# Nanobody design against a fungal ADF-H domain

The target was an ADF-H (actin-depolymerizing factor homology) domain-containing protein from Agaricomycotina, possibly one domain of a longer chain.

Target sequence: MSHTVDIPQTIKDSLRKFRFARRNAGSAALVIKINKTKLIMEEADLFDNISIDDLAEELPENSPRYVVLSYELKHRDGRTSFPLVLVNWAPSSSEIGMMTLHASAFLDFQSTADVSKVIEIRDGAESLTKAAIDAQLLG

Starting nanobody: QLQLVESGGGLVQAGGSLRLSCTASGSVTEMGWFRQGPGKEREFVAVIRVRDGSTYYVDSVKGRFTISRDNAKNTLYLQMNSLKSEDTAVYYCAALEYDPGLSEAYWGKGTRVTVSS

Modelled complex:
């Protein structure tokens, strides 16, 4: 089957490895971008232990990304869990052609990553906070 | 909390067979097997999606290993045939817990497989 943007096997393998990664402490993130010239997805970054504030600062203010996040969630009863979340990083200042490719490939990426919980971020790093994620997961 | 209990590991001669089992204590969306050989990083072996039964295998085990699931028993199996010394590893069951809106990975403690030549 042909898609507008190709997801190479190496990316599928990375997503599987990330999805099943053994949990320790701290949040982890696999960051995927579209290469507009080649029309393929590429790994942009892999963070093994990163705060949400630091992750937000690592993401580009004017370019979209798919971020698969293993989020360290502390529940009110003191329990800690590491749910998988897909952060749809799509800052409104992004170039229109890139935004179009990003939007057109989103469902294919989500199905491949097999992560159902999506958090939409359009307003940049100030919108990606621990409080905002907690509100969506605990709320 | 989802619990995964593996069994079926042991010592076997090259060319032999073993069947691993893993029982999950709750609902899961995907289950799989990973292994860690001596001095090696943990590697993917096989996975099955619960919703449609689709499977995927690492190339080195295709045709020799079969992953399957008994939905009624919530039990995952790995049938390992034509075993090679390279298959020696601790085998881990892993699963993604079913949670509407969330997925979280859980791991068993592992079961040791030793293939002697």
């Amino acid at each position: 089957m042909s898609h507008t943007v190709d997801i190479p096997q190496t990316i599928k393998d990375s997503l599987r490895k990330f999805r099943f990664a053994r949990r320790n402490a701290g949040s982890a993130a696999l960051v995927i971008k579209i290469n507009k010239t080649k029309l393929i997805m590429e790994e942009a970054d892999l963070f093994d232990n990163i705060s949400i504030d630091d992750l937000a600062e690592e993401l580009p203010e004017n370019s979209p990304r798919y971020v698969v996040l293993s989020y360290e969630l502390k529940h009110r009863d003191g329990r800690t869990s590491f749910p998988l979340v897909l952060v749809n990083w799509a800052p409104s200042s992004s170039e229109i052609g890139m935004m179009t490719l990003h939007a057109s490939a989103f469902l294919d990426f989500q199905s491949t990553a097999d992560v159902s919980k999506v958090i939409e971020i359009r307003d940049g790093a100030e919108s990606l906070t621990k409080a905002a994620i907690d509100a969506q997961l605990l709320g | 909390q989802l619990q995964l209990v593996e069994s079926g590991g042991g010592l076997v001669q090259a060319g032999g067979s073993l069947r691993l089992s893993c029982t999950a204590s709750g609902s899961v969306t995907e289950m799989g097997w990973f292994r860690q050989g001596p001095g090696k990083e943990r590697e993917f072996v096989a996975v099955i999606r619960v919703r449609d039964g689709s499977t995927y295998y690492v190339d080195s085990v295709k045709g020799r290993f079969t992953i399957s699931r008994d939905n009624a028993k919530n039990t995952l199996y790995l049938q390992m045939n034509s075993l090679k010394s390279e298959d020696t590893a601790v085998y881990y069951c892993a699963a993604l817990e079913y949670d509407p809106g969330l997925s979280e990975a859980y791991w068993g403690k592992g079961t040791r497989v030793t293939v002697s030549s």

The target site comprised a helix bearing Gln9, Arg16, Arg19 and Phe20, the stretch from Ser81 to Leu84, and a loop containing Asp114. Numbering is sequential along each chain, without an antibody scheme.

All structures and outcomes here were computed predictions, and none came from a laboratory measurement. Each mutant was made from, and compared with, the best design so far, called the incumbent.

## 1. Positions 30, 56, 101 and 103

Mutating glutamate 30 to tyrosine, tyrosine 56 to asparagine, glycine 101 to serine and serine 103 to glycine weakened predicted binding. The binder's Glu30 had formed a salt bridge with target Arg19, while its Tyr56 had engaged target Gln9 and Arg16. Losing these may have loosened the hold on the helix, but the mutant could not be placed reliably.

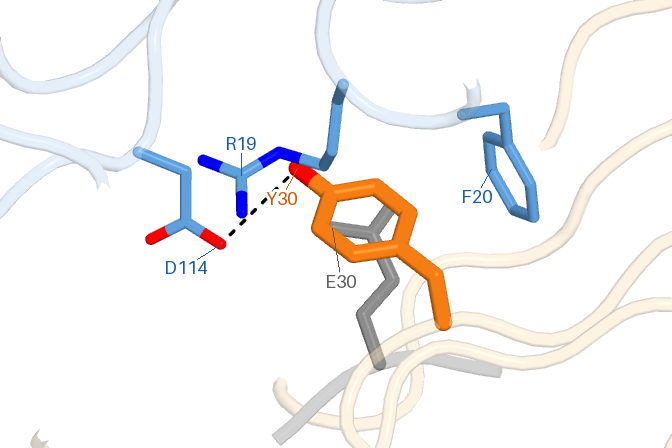
Glutamate 30 to tyrosine, with the old side chain gray, the new one orange, and target Arg19, Phe20 and Asp114 blue. Each close-up shows one of several predicted models, with close polar atoms joined by dashes; the description keeps to bonds found in a majority of the models.

## 2. Position 105

Alanine 105 to serine was predicted to be harmless, though no improvement, and was not kept. Serine still lay against target Phe20 and added a hydrogen bond to its backbone. That bond may only have repaid the cost of taking a hydroxyl out of water.

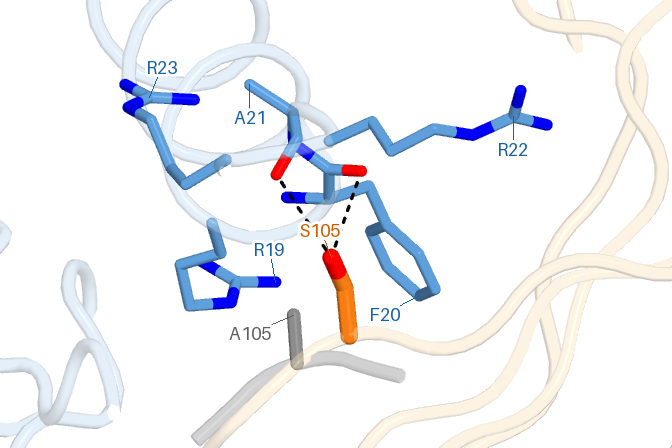
Alanine 105 to serine, with target Arg19 through Arg23.

## 3. Positions 30, 49, 51 and 104

With glutamate 30 to arginine, arginine 49 to glutamate, arginine 51 to alanine and glutamate 104 to tyrosine, the mutant scored far below the incumbent. Binder Glu30 and Arg49 had paired with target Arg19 and Asp114, respectively. Reversing both charges plausibly turned attraction into repulsion, although no dependable pose emerged to confirm it.

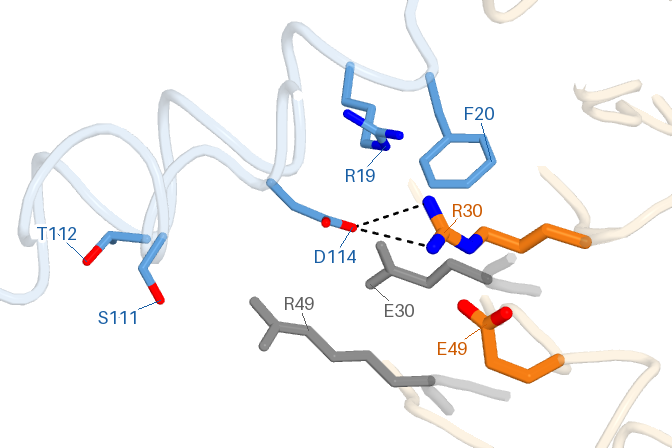
Glutamate 30 to arginine and arginine 49 to glutamate, with target Arg19, Phe20 and Asp114.

## 4. Positions 49, 56, 102 and 104

Arginine 49 to glycine, tyrosine 56 to asparagine, leucine 102 to glycine and glutamate 104 to leucine were together expected to reduce affinity. They removed the partner of target Asp114 and a leucine that had rested on target Pro83, Lys117 and Leu137. The new pose was uncertain, and no single loss could be blamed.

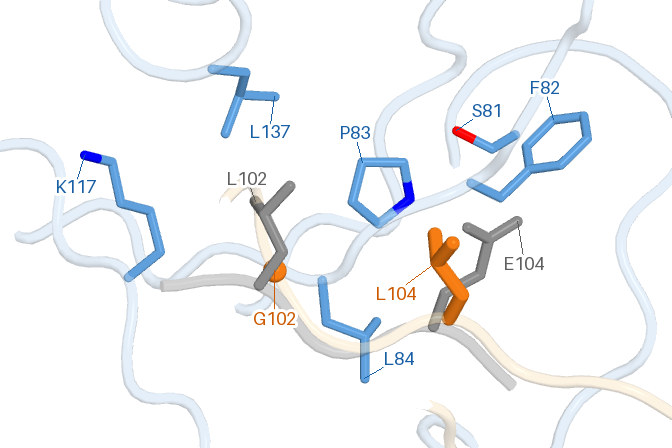
Glutamate 104 to leucine and leucine 102 to glycine, with target Ser81 through Leu84, Lys117 and Leu137.

## 5. Positions 101, 102, 103 and 105

Mutating glycine 101 to leucine, leucine 102 to aspartate, serine 103 to asparagine and alanine 105 to serine strengthened predicted binding, and this mutant became the incumbent.

The pose shifted. Where glycine had made little contact, Leu101 met target His75 and formed a backbone hydrogen bond to target Ser81. Binder Asp102 traded the old leucine's packing for contact with target Ser81 and a hydrogen bond to the backbone of target Phe82. Binder position 103 moved its backbone pairing from target Leu84 to Phe82 and also bonded to the backbone of target Arg19. The new Ser105 bonded to the backbone of target Phe20, while binder Glu104 lost its contacts.

Short polar side chains seemed to suit this exposed backbone, though the gain belonged to the mutations as a set.

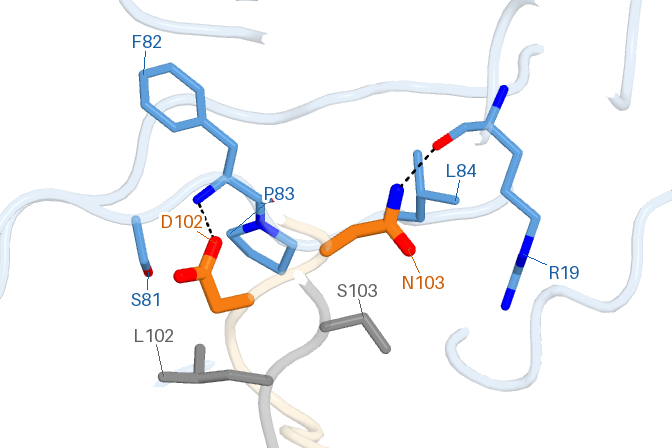
Leucine 102 to aspartate and serine 103 to asparagine, with the old binder laid onto the new pose beside target Arg19 and Ser81 through Leu84.

## 6. Positions 49, 56, 101 and 105

Arginine 49 to histidine, tyrosine 56 to aspartate, leucine 101 to methionine and serine 105 to tryptophan were predicted to be very harmful together. No trustworthy pose resulted. Histidine, usually neutral, probably paired poorly with target Asp114, aspartate may have repelled target Asp13, and tryptophan may have crowded target Phe20.

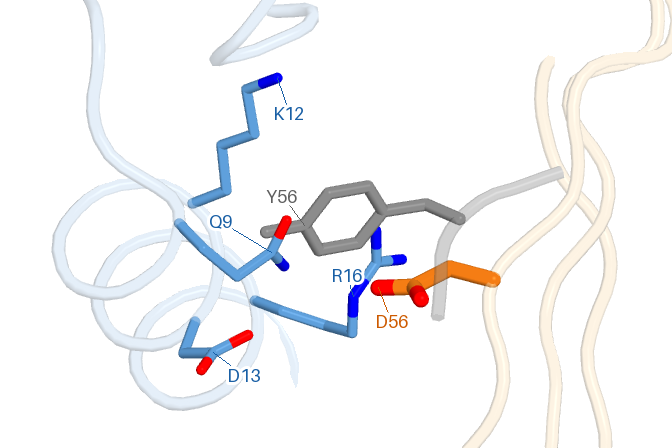
Tyrosine 56 to aspartate, with target Gln9, Lys12, Asp13 and Arg16.

## 7. Positions 32, 96, 100 and 102

After glycine 32 to aspartate, leucine 96 to tyrosine, proline 100 to alanine and aspartate 102 to glutamate, predicted binding was much weaker. Binder Leu96 had pressed against target Arg19 and Phe20, and binder Gly32 had grazed the latter. Added bulk and charge beside that ring may explain why the model found no convincing arrangement.

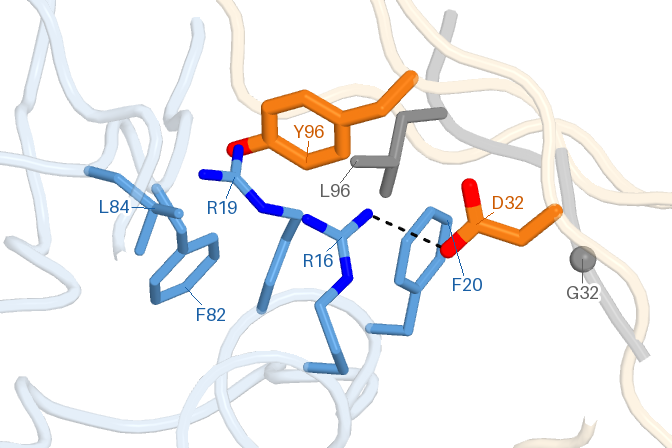
Leucine 96 to tyrosine and glycine 32 to aspartate, with target Arg16, Arg19 and Phe20.

## 8. Positions 49 and 102

The mutant with arginine 49 to lysine and aspartate 102 to serine scored about level with the incumbent, which stayed. Lysine preserved the salt bridge to target Asp114 but sat near the like charge of target Arg16. Serine lost the hydrogen bond to target Phe82, suggesting that this bond was dispensable here.

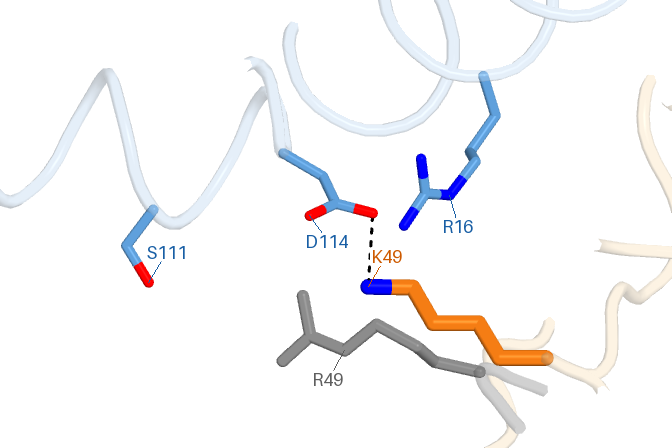
Arginine 49 to lysine, with target Arg16, Ser111 and Asp114.

## 9. Positions 95, 96, 100 and 102

Combining alanine 95 to tyrosine, leucine 96 to threonine, proline 100 to tryptophan and aspartate 102 to isoleucine was expected to reduce affinity sharply. Threonine offered less nonpolar surface than leucine for target Arg19 and Phe20, and large rings replaced small residues at the fringe of the interface. With the pose unresolved, either explanation remained tentative.

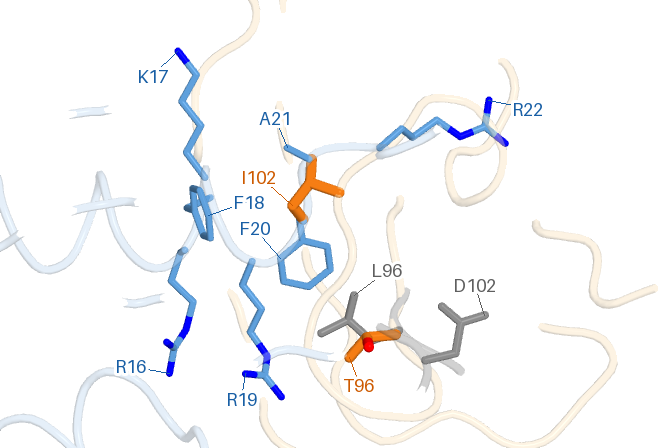
Aspartate 102 to isoleucine and leucine 96 to threonine, with the mutant laid onto the earlier pose beside target Arg16 through Arg22.

## 10. Position 56

Tyrosine 56 to asparagine scored below the incumbent. The tyrosine had lain along target Gln9, Lys12 and Arg16 and hydrogen-bonded to Gln9 and Asp13, whereas asparagine only brushed Gln9 and Lys12. This isolated mutation suggested that the ring's reach and broad surface mattered on this part of the helix.

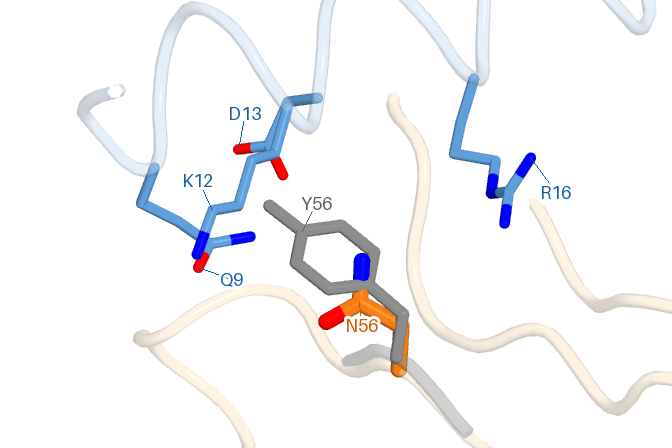
Tyrosine 56 to asparagine, with target Gln9, Lys12, Asp13 and Arg16.

## 11. Positions 49 and 54

Arginine 49 to lysine with serine 54 to proline was expected to enhance affinity, and both were carried forward. Lysine kept the bridge to target Asp114, despite the nearby charge of target Arg19. Elsewhere, binder Tyr98 gained contacts with target Leu84 and Ser116, and binder Leu101 with target Leu137, while some contacts to the helix were lost. Neither residue at binder position 54 touched the target steadily. Proline may have stiffened its loop, but it was never tested alone.

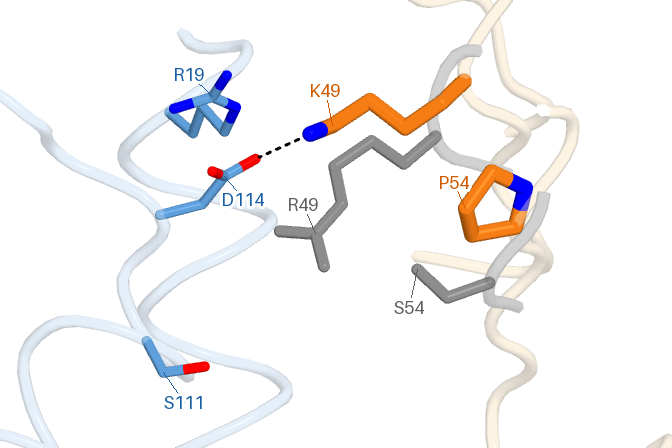
Arginine 49 to lysine and serine 54 to proline, with target Arg19, Ser111 and Asp114.

## 12. Positions 100 and 101

Proline 100 to phenylalanine and leucine 101 to glycine made predicted binding far weaker. Phenylalanine found no lasting partner, and glycine lost the leucine's contacts with target Ser81 and Leu137. Binder Tyr98 also let go of target Leu84 and Ser116, and binder Asn103 lost its bond to target Arg19, consistent with a loop that had become too flexible.

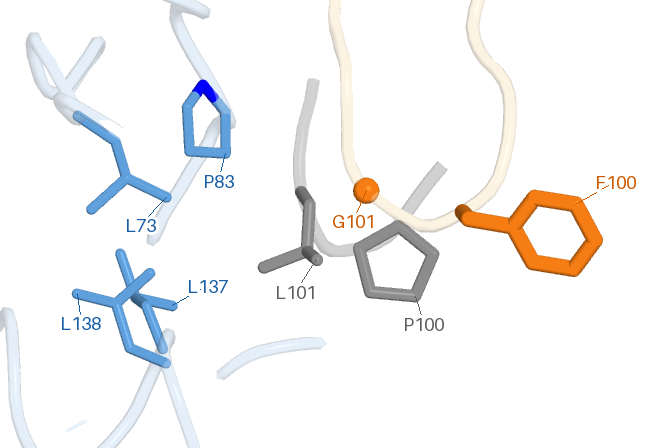
Leucine 101 to glycine and proline 100 to phenylalanine, with target Leu73, Pro83, Leu137 and Leu138.

## 13. Positions 51, 96, 98 and 100

The mutant carrying arginine 51 to alanine, leucine 96 to glutamate, tyrosine 98 to threonine and proline 100 to serine scored far below the incumbent. Its placement was unreliable. Glutamate likely put an unwelcome charge against target Phe20, and threonine was probably too short to span target Leu84 and Ser116 as tyrosine had.

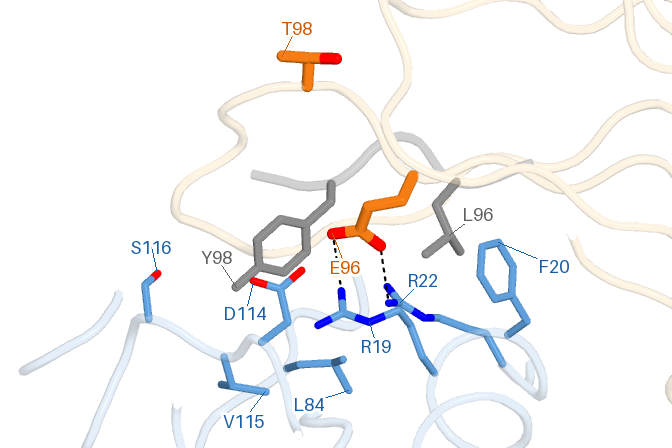
Leucine 96 to glutamate and tyrosine 98 to threonine, with target Arg19, Phe20, Leu84 and Ser116.

## 14. Position 101

Leucine 101 to methionine left predicted binding about the same, so leucine stayed. Methionine retained the backbone hydrogen bond to target Ser81 and the packing against target Leu137, suggesting that a similarly sized hydrophobic residue served equally well.

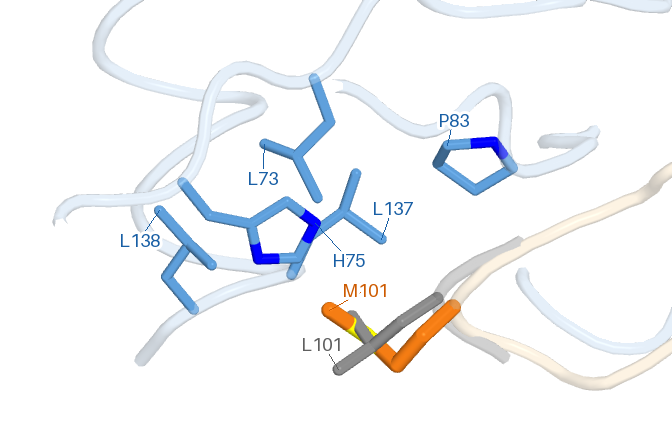
Leucine 101 to methionine, with target His75, Pro83 and Leu137.

## 15. Position 97

Glutamate 97 to isoleucine was predicted to be helpful and gave the new incumbent. Neither residue made persistent contact with the target, so the contacts did not explain the gain. An effect on the shape of the binder's own loop was one possibility.

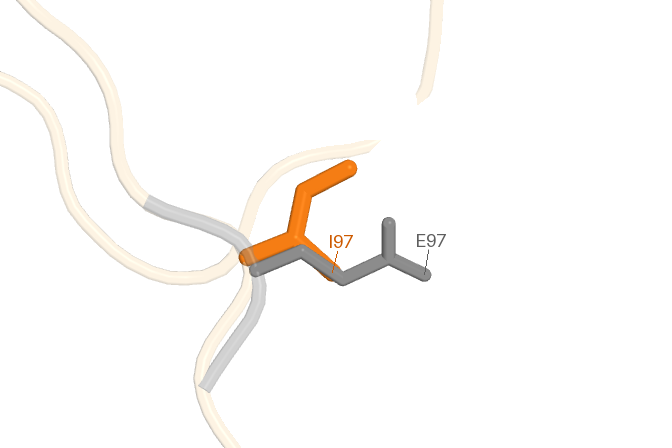
Glutamate 97 to isoleucine, with no target residue near enough to draw.

## 16. Positions 30, 96, 101 and 105

Glutamate 30 to arginine, leucine 96 to phenylalanine, leucine 101 to aspartate and serine 105 to phenylalanine were jointly expected to reduce affinity greatly. The mutant had no clear pose, but the old contacts suggested repulsion from target Arg19, crowding around target Phe20 and a misplaced charge against target Leu137.

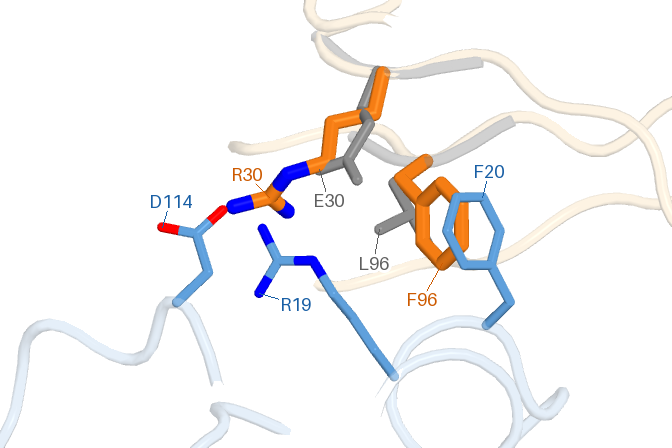
Glutamate 30 to arginine and leucine 96 to phenylalanine, with the mutant laid onto the earlier pose beside target Arg19, Phe20 and Asp114.

## The overall best design

Mutant 15 scored far above the start and had a confidently predicted interface. It carried Leu101, Asp102, Asn103 and Ser105 from mutant 5, Lys49 and Pro54 from mutant 11, and its own Ile97.

Final sequence: QLQLVESGGGLVQAGGSLRLSCTASGSVTEMGWFRQGPGKEREFVAVIKVRDGPTYYVDSVKGRFTISRDNAKNTLYLQMNSLKSEDTAVYYCAALIYDPLDNESYWGKGTRVTVSS

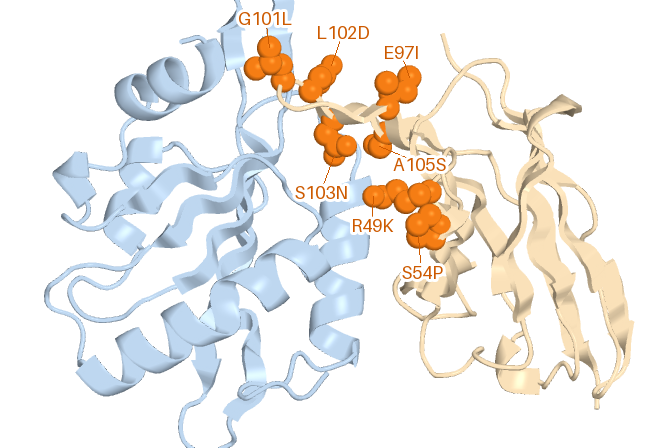
The final complex, with the target pale blue, the binder pale orange, and side chains that differ from the start as orange spheres.

## What the predictions favored

The predictions favored a largely nonpolar cradle for target Phe20, built from binder Phe34, Val47, Ala94, Leu96 and Trp107, with a small alanine or serine at 105. Around it they favored binder Glu30 opposite target Arg19, lysine or arginine at 49 opposite target Asp114, and tyrosine at 56 along the helix. Of those flanking positions, only 56 was tested alone.

In the binder's long loop, they favored Tyr98 against target Leu84 and Ser116, leucine or methionine at 101 against target Leu137, and short polar residues at 102 and 103 beside target Phe82. Away from the interface, binder Ile97 helped, and Pro54 may have.

The changes to avoid were shortening binder Tyr56 and, on the less direct evidence of combined mutations, reversing the paired charges, replacing binder Leu96, adding bulk or charge near target Phe20, and putting glycine or aspartate at 101 in the remodelled loop.